Researcher: The starting design is an 81-residue helical minibinder against the protein component of ribonuclease P from Pseudomonadota.

Target: MSRNPLGLPRDLRLRQPAAFRDTTRAGLKLRDALFTVYAAPNGLPHGRLGTAVSRRVSSKAVERNRIKRHIRESFRLHQSMLAGLDVVVIAHTAAAAAPSQARADALQRHWRTASSKCARC

Starting design: DFYEEVKILIALFLDELEDEVAENRNSKFKRKYKKIRKKNYKLYDLIMEILESENDLEKLIEIYESLLKYMEEYEEILKEQ

Here is the predicted structure of the unmutated complex.
């Protein structure tokens, strides 16, 4: 479907402020040099993604949007393993300078860990 | 801690507001989201400076209360759509 240029439908995004808070307070927290990821069960048949790529990561909006798009693309590609999870991804300053493959590898590793650990919830 | 929580919430909300500004085709709603985005970037600037203030906790609470108010405004706009 070419009608979703950002690669992630609104149904798959965390859009409610209360969901942001619920996920970051009660969720499993995973951290590396590039990202911090919070994950919590949501009771839905699909996952939902929230992102935070702040001005600390880059003062350039183009760069922040590029990183955000990469996070969303990775989430979309791994939807099946993330079904039933609300996930918040916070980019660290190192994410801007990192090669795109390093970001992709880090995200995939976080998805696998979140899926595995939340299955035991 | 509370400082980190508020900072994370501002960043998440700004990312959502950037989406609404970029994706919304209705100029009325786009303008409303731009106003809320502007207010939240001011909150971001304030929280990034909080370490230089003698009344950090009081200022942090004021920032958080403003954030909650702007989140309510956002939710009301969503209902109008």

How does it sit?

Modeller: Nothing here is measured: structures and outcomes alike are computed predictions. The binder's first helix carries most of the interface. Its I8, L9, L12 and F13 cover a hydrophobic patch that includes target F20, A52, V88 and I90. Its D15 hydrogen-bonds to the target strand at T51 and V53, while its E16, D19, E20 and E23 pair with target arginines and lysine. The second helix rests on the target's S54 to R56 loop, and the third on target P17 and R21.

Researcher: What happens to affinity when D15E is introduced into the binder?

Modeller: Predicted affinity falls sharply. The aspartate fits against target T51, A52 and K68. Glutamate keeps the hydrogen bond to the target's V53 backbone and forms a salt bridge with K68, but loses that packing and the bond to T51. The extra methylene probably makes it too long.

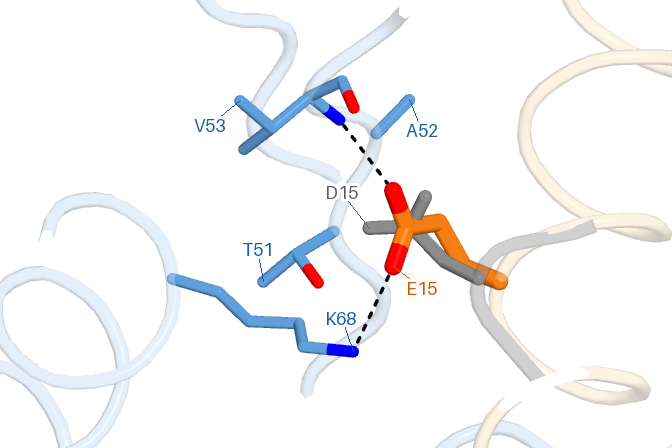
D15E by target T51, A52, V53 and K68, with the old side chain gray, the new one orange and target residues blue. Each close-up shows one of several predicted models, with close polar atoms joined by dashes; a bond that most other predictions lack is treated as absent in the text.

Researcher: Which direction does binding move with F13Y and M71Y?

Modeller: Steeply downward in the prediction, with no reliable placement for the variant. In the incumbent, our best design so far, F13 lies on target F20 and M71 on target P17. Added bulk may crowd this corner, though either change could be responsible.

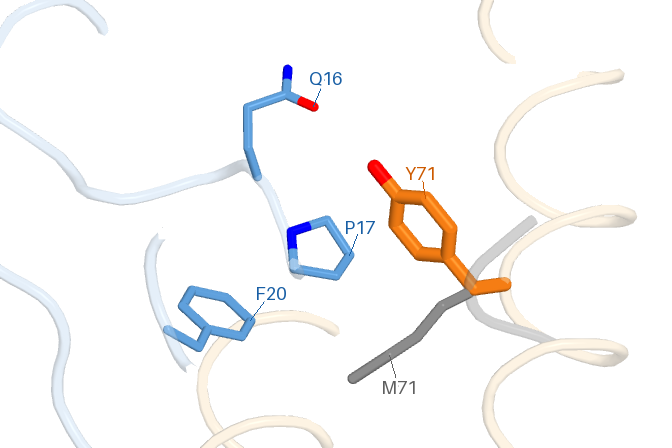
M71Y near target Q16, P17 and F20, overlaid on the incumbent's pose.

Researcher: Claim: the variant with E18M and Y44W binds about as well as the incumbent. True or false?

Modeller: False; it is predicted to bind far worse, and its position is uncertain. Binder E18 only grazes target K68, whereas Y44 lies against target S54 and R55 and hydrogen-bonds to the R56 backbone. Tryptophan may not fit there, but the changes are not separated.

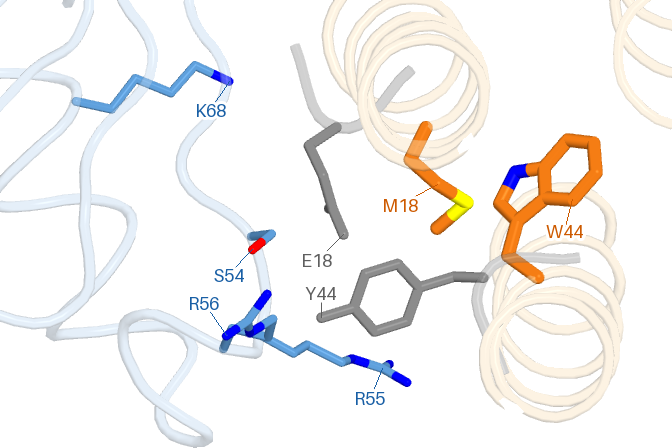
Y44W and E18M near target S54, R55, R56 and K68, overlaid on the incumbent's pose.

Researcher: If the binder carried E23K, would binding get stronger?

Modeller: No, it is expected to weaken greatly, leaving no dependable binding arrangement. The glutamate touches target L6 and forms salt bridges with target R10 and R13. Lysine presumably turns that attraction into repulsion.

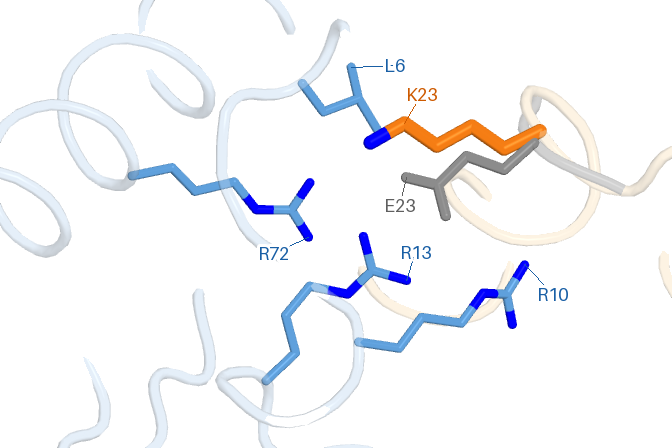
E23K near target L6, R10, R13 and R72, overlaid on the incumbent's pose.

Researcher: What does E18Q do to affinity?

Modeller: Predicted affinity holds steady. The glutamate's contact with target K68 is marginal, and glutamine makes no lasting contact, so this charge seems to contribute little. The starting design remains the incumbent.

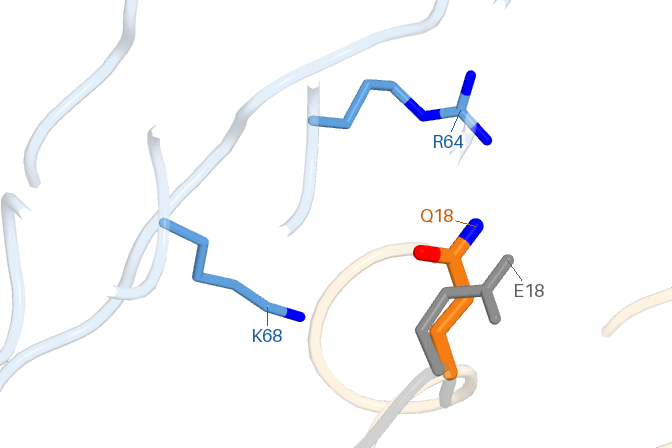
E18Q near target R64 and K68.

Researcher: Which way does binding go with F13I and M48D?

Modeller: Far downward, by prediction, and the variant finds no convincing position. The changes remove the ring resting on target F20 and the methionine lying along target R56. Aspartate might seem a natural partner for arginine, but it cannot supply the same nonpolar surface. Either loss could matter.

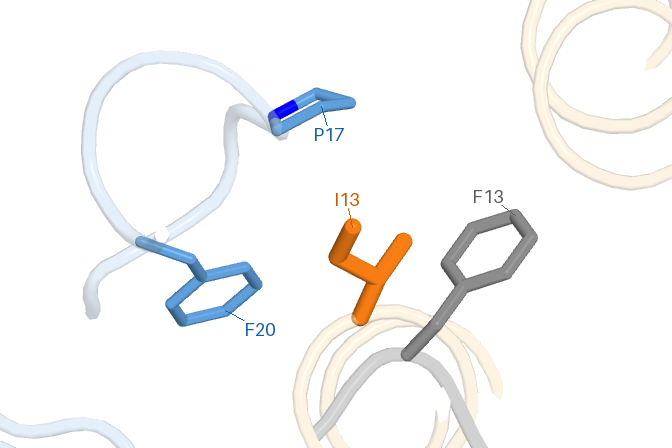
F13I near target P17 and F20.

Researcher: Claim: the D15N variant and the incumbent bind about equally. True or false?

Modeller: False; the variant's computed binding is far worse. Asparagine hydrogen-bonds to target K68 but loses the aspartate's contacts with target T51, A52 and V53. Although similar in size, it replaces an acceptor oxygen with a donor group, which may suit this close-fitting site poorly.

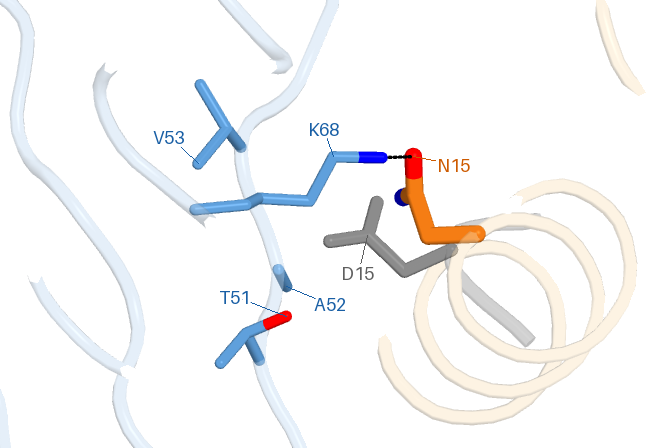
D15N by target T51, A52, V53 and K68.

Researcher: Would D19M with Y44L strengthen binding?

Modeller: No, predicted binding stays about the same. Methionine trades salt bridges to target R13, K68 and R72 for packing on target G7, R13 and R72, while leucine only brushes target R55. Binder D15 and E16 pick up salt bridges to R72 and R13 respectively, which may compensate. Neither change is kept.

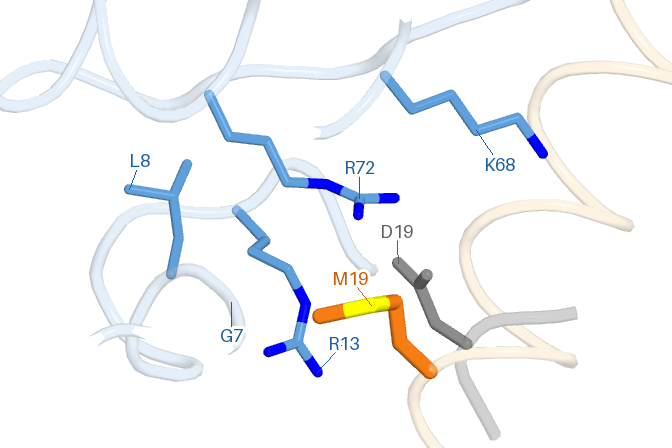
D19M among target G7, L8, R13, K68 and R72.

Researcher: What happens to affinity with E5W?

Modeller: Predicted affinity rises. The glutamate has a salt bridge to target R25; tryptophan instead lies across target R21, T24 and R25 and hydrogen-bonds to T24. Arginine has a nonpolar stem and a flat tip, and covering these with a broad ring plausibly outweighs an exposed ion pair. Binder L68 also comes to rest on R21. This variant becomes the incumbent.

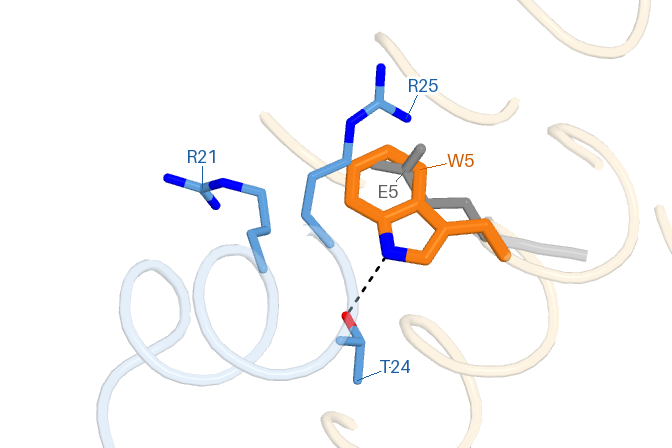
E5W against target R21, T24 and R25.

Researcher: Which direction does binding move with L9Y and L68I?

Modeller: Sharply downward in the model, which cannot settle on a bound position. Both binder leucines contact target R21, and L9 also meets target F20. A larger ring or a branch nearer the backbone could disturb that fit; the pair does not reveal which.

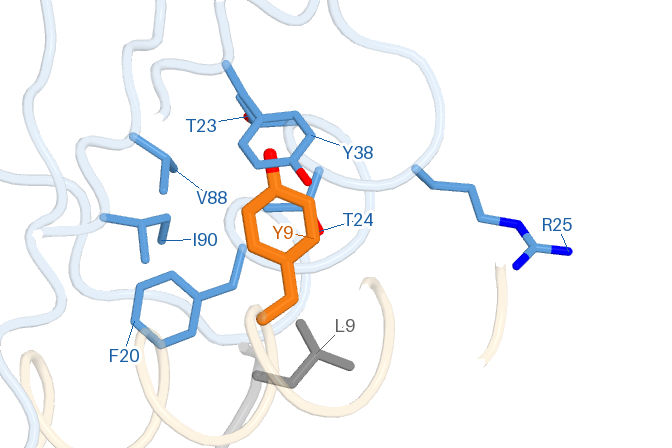
L9Y near target F20, T24, Y38, V88 and I90, overlaid on the incumbent's pose.

Researcher: Claim: E23F with E75D binds about as well as the incumbent. True or false?

Modeller: False; it is predicted to bind worse. Phenylalanine reaches target P5 and L6 but gives up the salt bridge to target R13. Binder residue 75 touches target P17 both before and after. The lost charge is a plausible cause, consistent with E23K, though it is not isolated here.

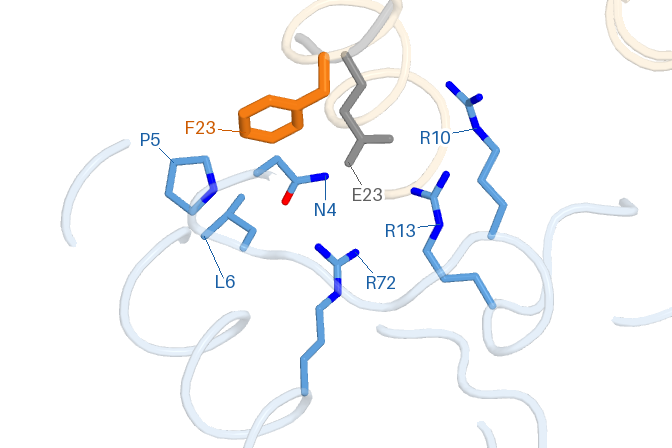
E23F near target P5, L6, R10, R13 and R72.

Researcher: If the binder carried Y41D and E75D, would it bind more strongly?

Modeller: No, modelled binding weakens greatly, and the placement becomes unreliable. In the incumbent, Y41 leans on target R55 and E75 on target P17. Both side chains get shorter, but these contacts do not explain so large a fall.

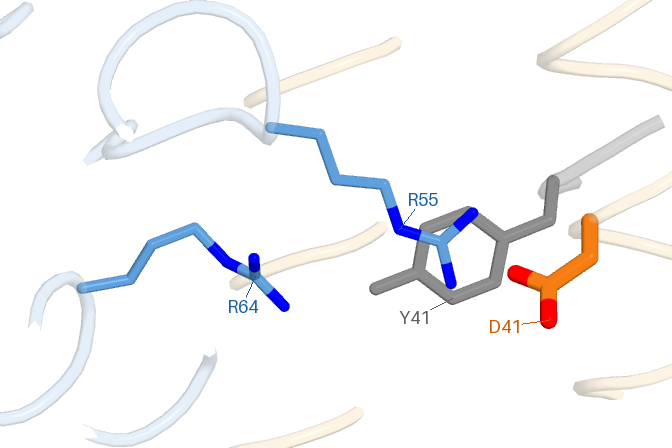
Y41D near target R55 and R64, overlaid on the incumbent's pose.

Researcher: What does M71F do to affinity?

Modeller: Predicted affinity drops steeply, with no trustworthy arrangement of the complex. Flexible methionine can mould itself around target P17, where a rigid ring probably cannot. That also fits the earlier variant containing M71Y.

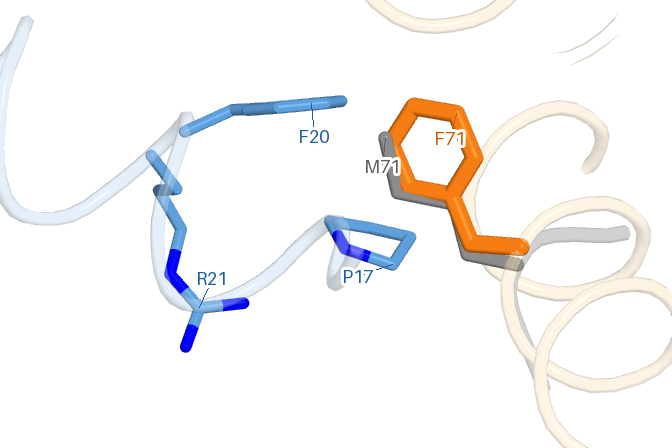
M71F near target P17, F20 and R21.

Researcher: Which way does binding move with E16Y?

Modeller: Far downward, the prediction says. Tyrosine keeps the packing on target R15 and F20, adds L14 and G50, and hydrogen-bonds to the L14 backbone, but the salt bridge to R15 goes. Binder L12 loses target G50, and binder D15 loses its backbone bond to target K68. The ring may be wedging its neighbours out of place.

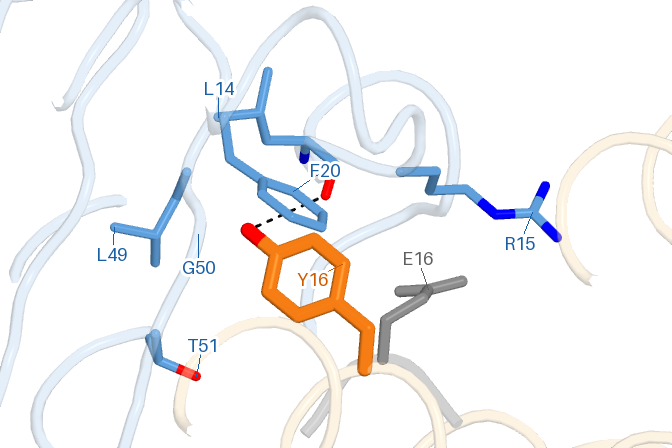
E16Y among target L14, R15, F20, G50 and T51.

Researcher: Claim: E16L with Y41D binds about as well as the incumbent. True or false?

Modeller: False; this variant is predicted to bind better. Leucine also gives up the salt bridge to target R15, but packs against target R15, P17 and F20. Binder D41 scarcely reaches target R55. Meanwhile binder L12 gains target I90, F13 shifts from F20 to P17, and E18 pairs with target K68. A moderately sized hydrophobe seems to suit position 16, although the gain belongs to the pair. Both changes join E5W in the incumbent.

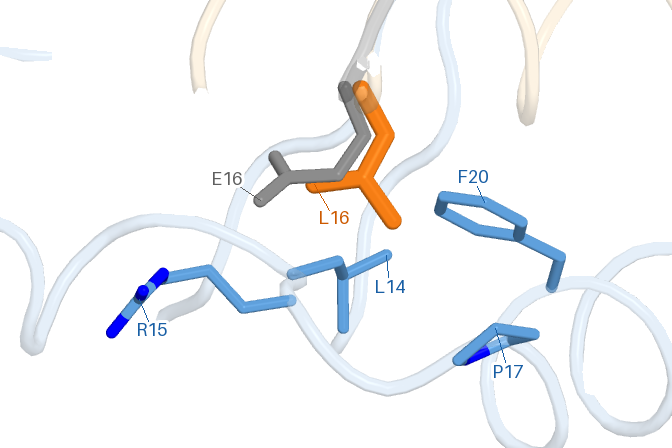
E16L by target L14, R15, P17 and F20.

Researcher: Would K7T with E18D make binding stronger?

Modeller: No, it is expected to stay about the same. Threonine removes a positive charge near target R56 and makes no persistent contact, while the shorter aspartate loses the salt bridge to target K68. The effects may cancel or both be small. The incumbent stays.

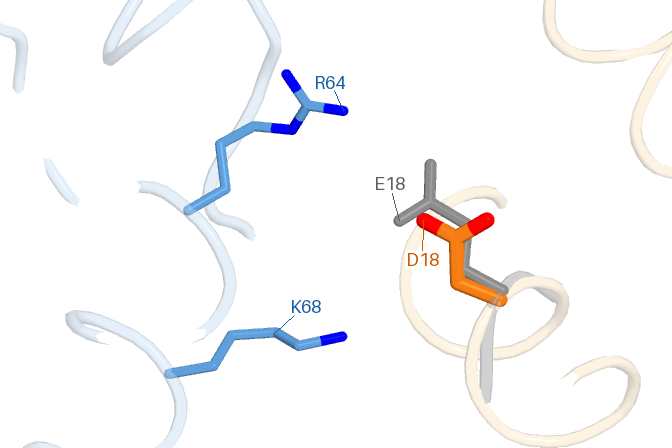
E18D near target R64 and K68.

Researcher: What happens to affinity with I8V and D19F?

Modeller: Predicted affinity falls. Valine keeps target I90 but no longer reaches Y38. Phenylalanine lies on target R10 and R13, replacing salt bridges to R13, K68 and R72, and binder D15 loses its bond to the target's V53 backbone. The D19M variant loses those interactions too without falling, so they seem insufficient to explain this. The ring's shape or the smaller valine may contribute.

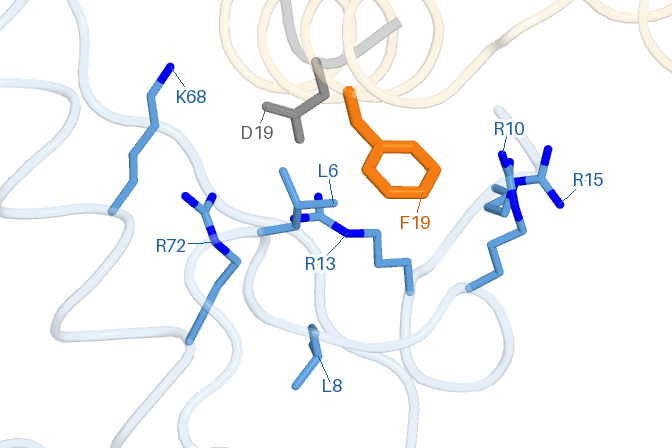
D19F among target L6, R10, R13, K68 and R72.

Researcher: Which direction does binding move with D15S and M48I?

Modeller: Nowhere; the prediction stays flat. Serine gives up the aspartate's packing and its bond to target V53, but hydrogen-bonds to the target's T51 backbone and, through its own backbone, to K68. Isoleucine makes only glancing contact with target R56. A new salt bridge from binder E18 to target R64 may offset the losses. Neither change is carried forward.

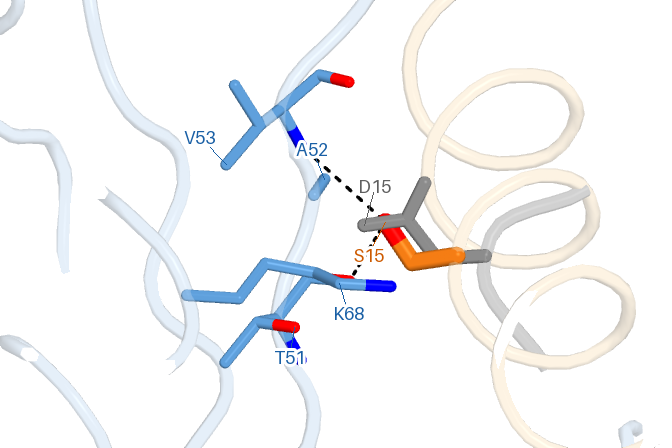
D15S by target T51, A52, V53 and K68, in the variant also carrying M48I.

Researcher: Claim: D15S alone and the incumbent bind about equally. True or false?

Modeller: True, about equally in the prediction. Serine loses the packing but keeps the bond to the target's V53 backbone, and its own backbone bonds to target K68. So this design appears not to need a charge here, and a small hydrogen-bonding group can serve. The similar outcome with M48I suggests that change matters little.

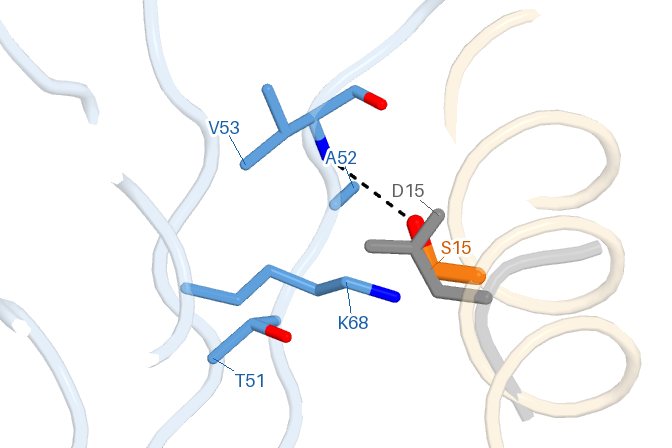
D15S alone by target T51, A52, V53 and K68.

Researcher: Which design is best overall?

Modeller: The incumbent with E5W, E16L and Y41D. It is predicted to bind better than the start, with a confidently modelled interface.

Final design: DFYEWVKILIALFLDLLEDEVAENRNSKFKRKYKKIRKKNDKLYDLIMEILESENDLEKLIEIYESLLKYMEEYEEILKEQ

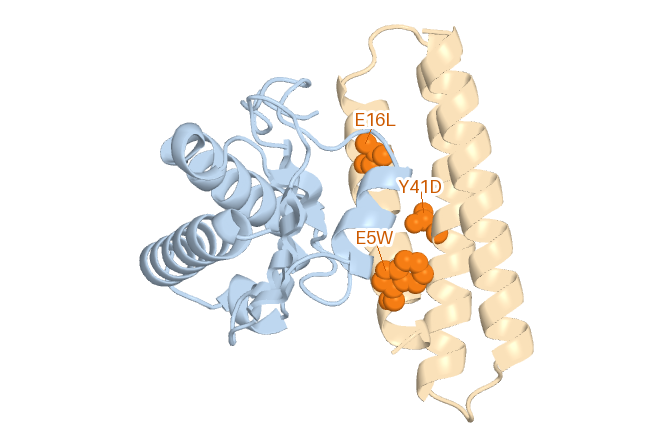
The final complex, with the target pale blue, the binder pale orange and side chains that differ from the start as orange spheres.

Researcher: What does this target want from a binder?

Modeller: The predictions favor a helix with closely fitted hydrophobic side chains: I8, L9 and L12 over the patch spanning target F20, Y38, V88 and I90, with F13, L16 and a flexible M71 around target P17. The clearest single gain is tryptophan at binder position 5, across target R21, T24 and R25. Binder position 15 suits aspartate or serine beside the target strand, and position 23 suits an acid facing target R13. Binder positions 7, 18, 19, 44 and 48 tolerate some substitutions, although that evidence comes mostly from paired changes.

The predictions disfavor glutamate or asparagine at binder position 15, tyrosine at 16, lysine at 23 and aromatic rings at 71. Although this target surface is strongly positive, they reward well-fitted packing at some positions more than a salt bridge.